Substitutions in a minibinder against methylglyoxal synthase

A lone tryptophan marked the binding site on methylglyoxal synthase from Pseudoalteromonas translucida, amid a largely helical surface of aliphatic, polar and charged residues. A 69-residue minibinder was varied against this site. Binding was never measured, and every structure and effect described here was a computed prediction.

Target sequence: MDQKIQSLPAKKNIALVAHDGKKAALKLWCIKHLNALSEHTLYATGTTGHLINKTTGLDVIQLLSGPMGGDQQLGAKIAEHEIHMLVFFWDPLASQPHDPDVKALLRLAAVWNIPVACNEVSADMLLSSPLMNVELERTLPDYEKYLATRQIDI

Starting binder sequence: GISFEELFEYLRRNPRARRKAREAARRFGLPGFEEKMRRLERALDRGNIAEVPLEMAPFMPIGKRYILN

Predicted starting complex, target first:
């Protein structure tokens, strides 16, 4: 697959996602990092965004709920370069039928080469990184060039 | 450009665009492509974005020029 270089902006669009059993942990993490998070743009699926806004006062752009297609909406935003970082507290011990697909979401983050944290310690380290608030180069797949060189004739 | 939701609705209304989308998606080599494509087509028929396989999301913005033309 052909690749290209693109910059992640200094002010990041951060998706905040949690399985039901991890929503309290994500909330507490947002409270702990209120000041750092306020420098960025936050997205969340379903009621998670409302929960975070109510408890912290942070502005959160609310995506659709999981049953209404919020995960698909998020995946498209990752592929469109609109989401720059994923904080995804998934529950390895239990999950609900409406919880986001862990493997699929992590695969998207890997393909589009965005930073991802799946637990509190990793998320702490990402927010504390000297790279967090600067423009950062990334390599990503050049699917437009790939399709053009294949001459897809439909 | 158009949003994922707008492209989803366009594909629902346009059978030729669906065929273009299917051909472009096949070239991805995504594991389980045939099953995922059947799920996508069912999601389009039912009008339910939540049924779109999550791994198909990268494909929608990439193929939109071919789909819309």
């Amino acid at each position: 697959m052909d690749q290209k270089i693109q910059s992640l902006p200094a002010k990041k669009n951060i998706a905040l996602v949690a399985h039901d059993g991890k929503k309290a942990a994500l909330k507490l993490w947002c409270i702990k990092h209120l000041n750092a998070l306020s420098e960025h743009t936050l997205y969340a699926t379903g009621t998670t965004g409302h929960l975070i806004n109510k408890t912290t006062g942070l502005d959160v752009i609310q995506l659709l709920s999981g049953p209404m297609g919020g995960d698909q909406q998020l995946g498209a935003k990752i592929a469109e370069h609109e989401i720059h970082m994923l904080v995804f507290f998934w529950d390895p011990l239990a999950s609900q039928p409406h919880d986001p697909d862990v493997k699929a979401l992590l695969r998207l983050a890997a393909v589009w080469n965005i930073p991802v944290a799946c637990n509190e310690v990793s998320a702490d380290m990402l927010l504390s990184s000297p790279l967090m608030n600067v423009e950062l180069e990334r390599t990503l797949p050049d699917y437009e060039k790939y399709l053009a060189t294949r001459q897809i004739d439909i | 450009g158009i949003s994922f939701e707008e492209l989803f609705e366009y594909l629902r209304r346009n059978p030729r665009a669906r065929r273009k989308a299917r051909e472009a998606a096949r070239r991805f080599g995504l594991p389980g492509f045939e099953e995922k494509m059947r799920r996508l087509e069912r999601a389009l028929d039912r009008g339910n974005i939540a049924e779109v396989p999550l791994e198909m999301a990268p494909f929608m913005p990439i193929g939109k020029r071919y789909i819309l033309n």

In the starting model, binder helix 4 laid L54, P58 and I62 along a nonpolar patch that included target A104, L105, L108 and W112. The preceding binder loop hydrogen-bonded through its backbone to target Q72, helix 1 met target Q72, Q73 and A76, and helix 2 reached the target's C-terminal segment. Each design was made from the best one so far, called the template, and compared with it.

The model returned impaired binding for N48F. The binder's loop asparagine had only grazed target P67, and with phenylalanine the binder could not be placed reliably. A large aromatic group may have suited this loop poorly, but no dependable contacts were available to show why. The substitution was dropped.

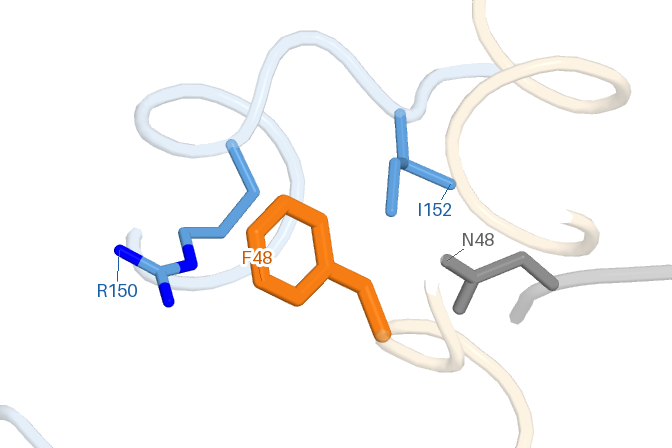
N48F is shown with target R150 and I152, the old binder laid onto the new pose, with the old side chain gray, the new one orange and target residues blue. The close-ups each come from a single predicted structure, whose polar contacts are dashed; some don't hold up in repeat predictions, and the text doesn't count them.

Against the template, K20F/R27V/P61R was predicted to leave binding about the same. In helix 2, F20 gained contact with target I152 and I154, while V27 exchanged target I152 for Y146, L147 and R150. In helix 4, R61 added a salt bridge to target E80. These plausible pairings brought no net benefit, and the starting design remained the template.

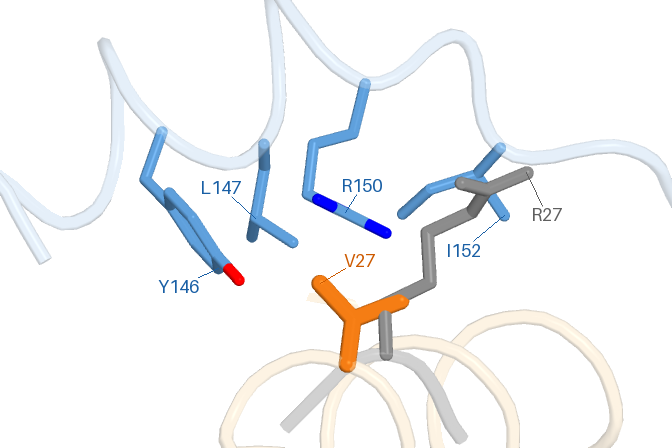
R27V is shown with target Y146, L147, R150 and I152.

S3E/A50Y weakened predicted binding and was discarded. Binder S3 had made no lasting contact, whereas A50 had formed a backbone hydrogen bond to target Q72. The new design had no reliable binding mode. Tyrosine may have crowded the closely fitted loop, although its effect could not be separated from that of the glutamate.

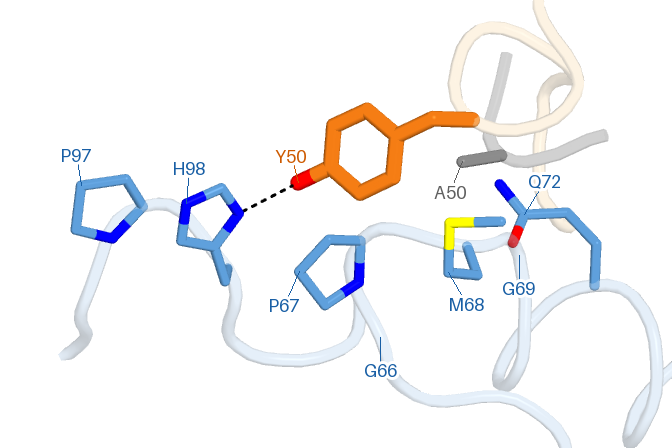
A50Y is shown with target G66 to G69, Q72, P97 and H98.

When R27F was introduced into the template, predicted binding improved greatly. The helix 2 arginine had rested against target I152, while the phenylalanine lay against target M1, D142, Y143 and Y146, and the binder shifted as a whole. Aromatic packing against the tyrosines could have favored this arrangement, but contacts also changed elsewhere, including loss of the hydrogen bond from binder E5 to target Q73. This design became the template.

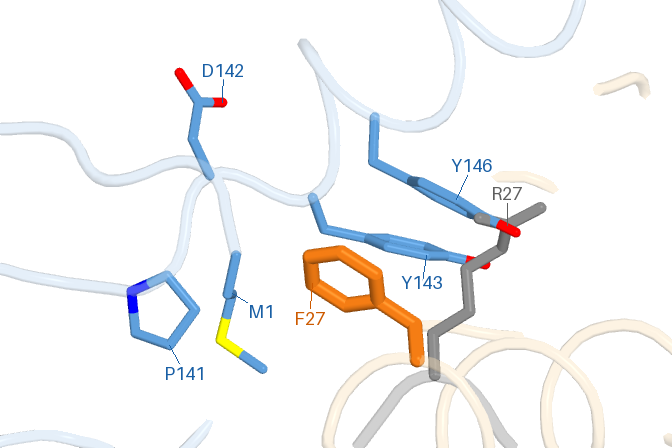
R27F is shown with target M1, P141, D142, Y143 and Y146, the old binder laid onto the new pose.

With F27A/P58A, binding held roughly steady in the model. Binder A27 lost the ring's contacts with target M1, D142 and Y143, but touched target Y146 and R150 and made a backbone hydrogen bond to Y146. In helix 4, A58 met target G75, L108 and W112, as proline had. Either both substitutions mattered little or their effects offset each other. The template was unchanged.

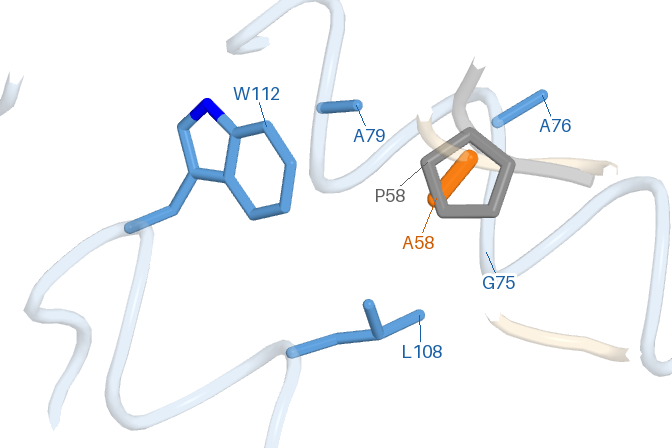
P58A is shown with target G75, A76, A79, L108 and W112.

For this binder, P58A/P61A/Y66F was predicted to help binding. Binder A58 stayed against target L108 and W112, and A61 against target A76 and E80. Binder Y66 had touched target Y143, E144 and L147 and hydrogen-bonded to E144, whereas F66 merely brushed target I152. Contacts at these positions therefore did not explain the gain. Proline lacks the amide hydrogen used in helical hydrogen bonding, so the alanines may have made helix 4 more regular, though no single substitution could be credited. All three were carried forward.

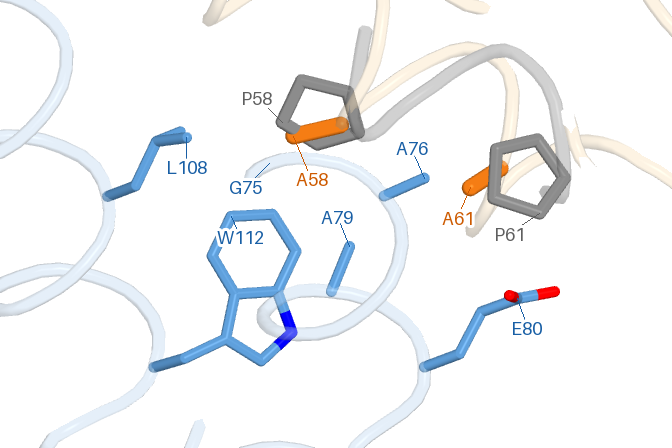
P58A and P61A are shown with target G75, A76, A79, E80, L108 and W112.

The prediction for F4N/L30D/L54M was impaired binding. In helix 1, F4 had packed against target Q72 and A76, while the smaller, polar asparagine hardly reached the surface. Binder loop residue D30 formed a salt bridge with target R107, and M54 kept most of the leucine's neighbors, trading target Q72 for L108. Loss of the phenylalanine's packing was a plausible cause, but it was not tested alone. The design was rejected.

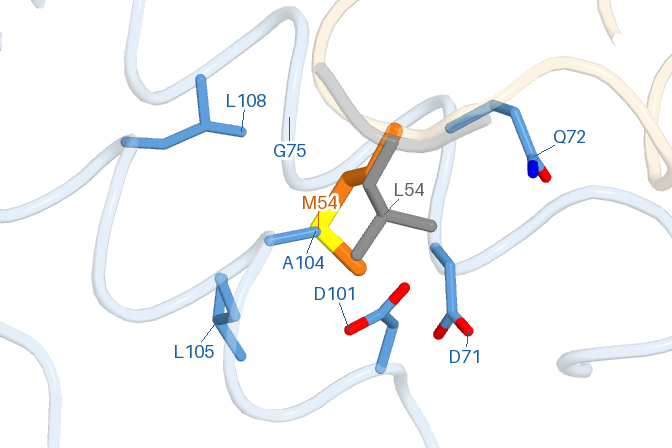
L54M is shown with target D71, Q72, A104, L105 and L108.

Relative to the template, F27R was predicted to give a slightly better binder. The restored arginine kept the backbone hydrogen bond to target Y146 and added hydrogen bonds to the backbone of target Y146, L147 and T149. Arginine is well suited to the free carbonyls near a helix end. Since phenylalanine had been strongly preferred earlier, the preference at this position apparently depended on the altered helix 4. The reversion was kept.

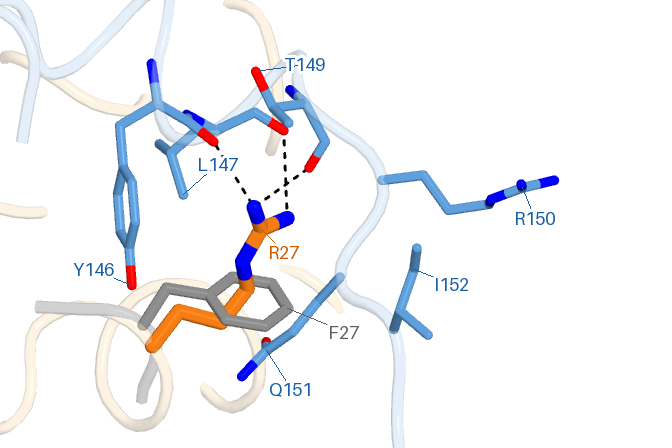
F27R is shown with target Y146, L147, T149, R150, Q151 and I152.

A21L/L54V weakened modelled binding. Binder position 21, in helix 2, made no persistent target contact with either side chain. At binder position 54, valine still touched target D71 and A104 and picked up Q72, but no longer reached L105. Its shorter reach and lower helix propensity could explain the decline, as could a disturbance within the binder from L21. Neither substitution was retained.

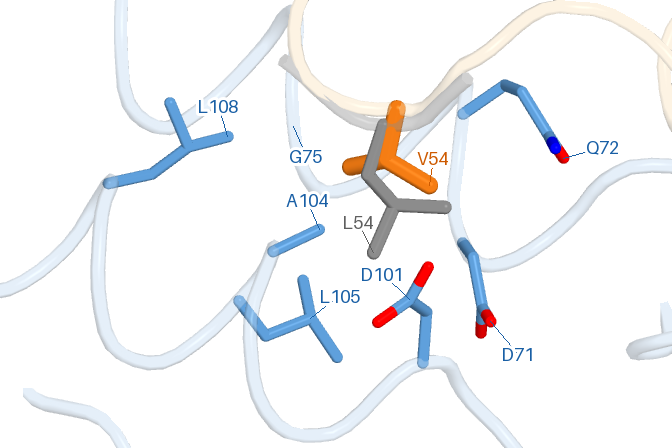
L54V is shown with target D71, Q72, A104, L105 and L108.

When F28L/N48S was introduced, computed binding declined, and the template stayed as it was. In helix 2, L28 kept the phenylalanine's contacts with target Y143 and L147 and added Y146, while binder S48 lost a marginal contact with target P67. The ring may have fitted its neighbors better than leucine did, or the asparagine may have supported the loop's shape. The contacts did not settle the matter.

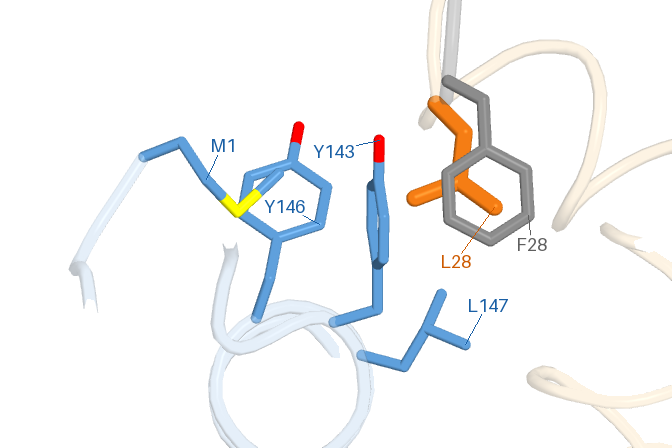
F28L is shown with target M1, Y143, Y146 and L147.

A50P was tried, and binding held about steady according to the model. Proline preserved the loop's backbone hydrogen bond to target Q72 and extended its packing from target P67 to M68 and G69. The loop evidently accommodated a compact, rigid residue, but the substitution offered no clear advantage and was not adopted.

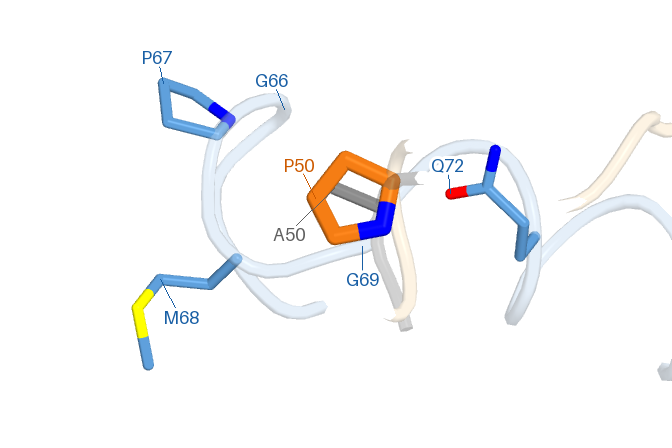
A50P is shown with target G66, P67, M68, G69 and Q72.

In this binder, A58P was predicted to hinder binding severely. The alanine had sat against target G75, L108 and W112, and with proline no trustworthy complex emerged. This single substitution showed that alanine mattered in the current template, probably by preserving the shape of helix 4. Proline had been accommodated in earlier designs carrying P61 and Y66, so its cost appeared to depend on the surrounding sequence. Alanine was retained.

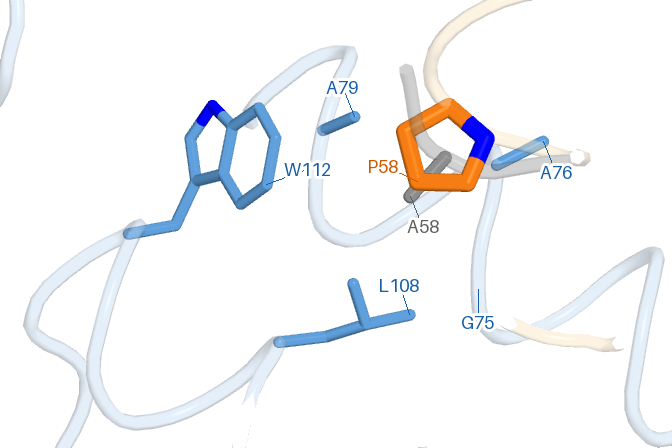
A58P is shown with target G75, A76, A79, L108 and W112.

Model output for E23R/R27A indicated essentially unaltered binding. In helix 2, R23 reached target I154, where glutamate had made no stable contact. Binder A27 kept its backbone hydrogen bond to target Y146 but lacked the arginine's side-chain bonds. Those bonds may have contributed little, or R23 may have compensated for them. The pair was not carried forward.

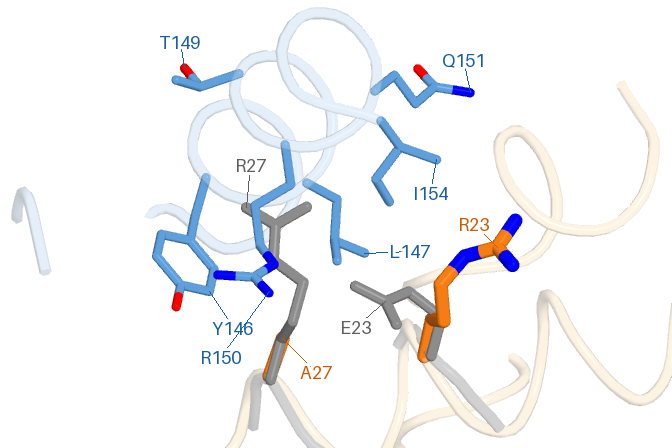
R27A and E23R are shown with target Y146, L147, T149, R150, Q151 and I154.

Against the template, E23R/A24V was predicted to yield a slightly better binder. Here R23 made no consistent target contact. Binder V24 rested on target L147, as alanine had, and binder F66 gained contact with target A148. The larger valine may have filled the space beside the leucine more fully, although the charge reversal could also have contributed. Both substitutions were kept.

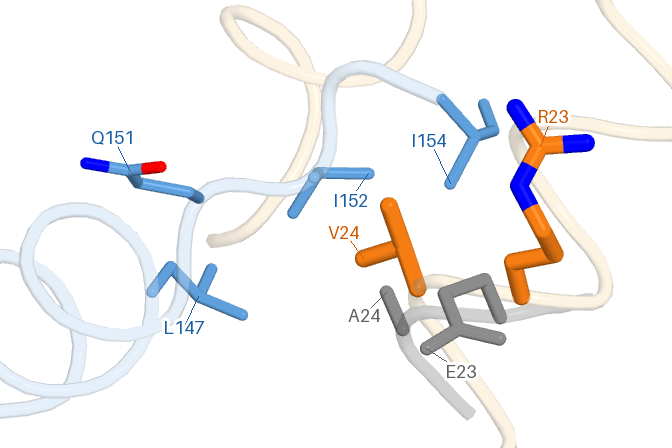
A24V and E23R are shown with target L147, Q151, I152 and I154.

This design was the best overall. It differed from the start by E23R/A24V/P58A/P61A/Y66F, had a confidently modelled interface and was predicted to bind far better.

Final binder sequence: GISFEELFEYLRRNPRARRKARRVARRFGLPGFEEKMRRLERALDRGNIAEVPLEMAAFMAIGKRFILN

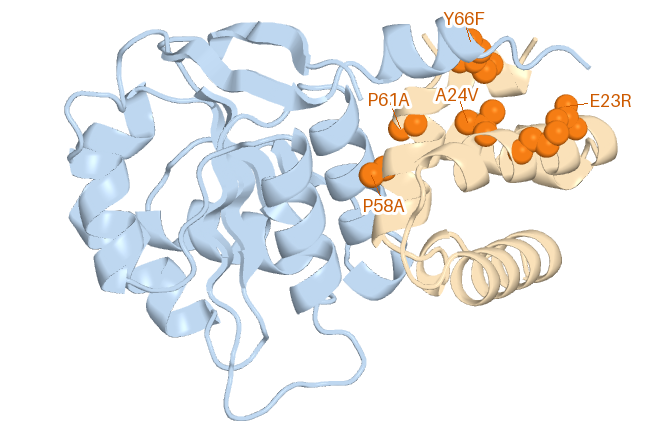
The whole final complex is shown with the target pale blue, the binder pale orange and side chains that differ from the start as orange spheres.

Overall, the predictions favored a binder whose helix 4 lay along the nonpolar patch around target L108 and W112, with leucine at 54, alanines at 58 and 61, and hydrophobic F59 and I62 against the tryptophan. Salt bridges from binder E55 to target R107 and from binder K64 to target E80 flanked this core, although binder positions 55, 59, 62 and 64 were never varied. Around target Q72, the favored designs had a compact residue at 50, backbone hydrogen bonds from 50 and 52, and phenylalanine at 4. Target Y143 and L147 were met by a nonpolar group of binder residues, V24, F28 and F66, while binder position 27 accepted several side chains, the preferred one depending on context.

The predictions argued most clearly against returning proline to binder position 58 in the remodelled helix and against phenylalanine at 48. Evidence from combined substitutions also disfavored tyrosine at 50, a small polar residue at 4, and replacement of L54 or F28. Added salt bridges or peripheral contacts did not reliably improve predicted binding.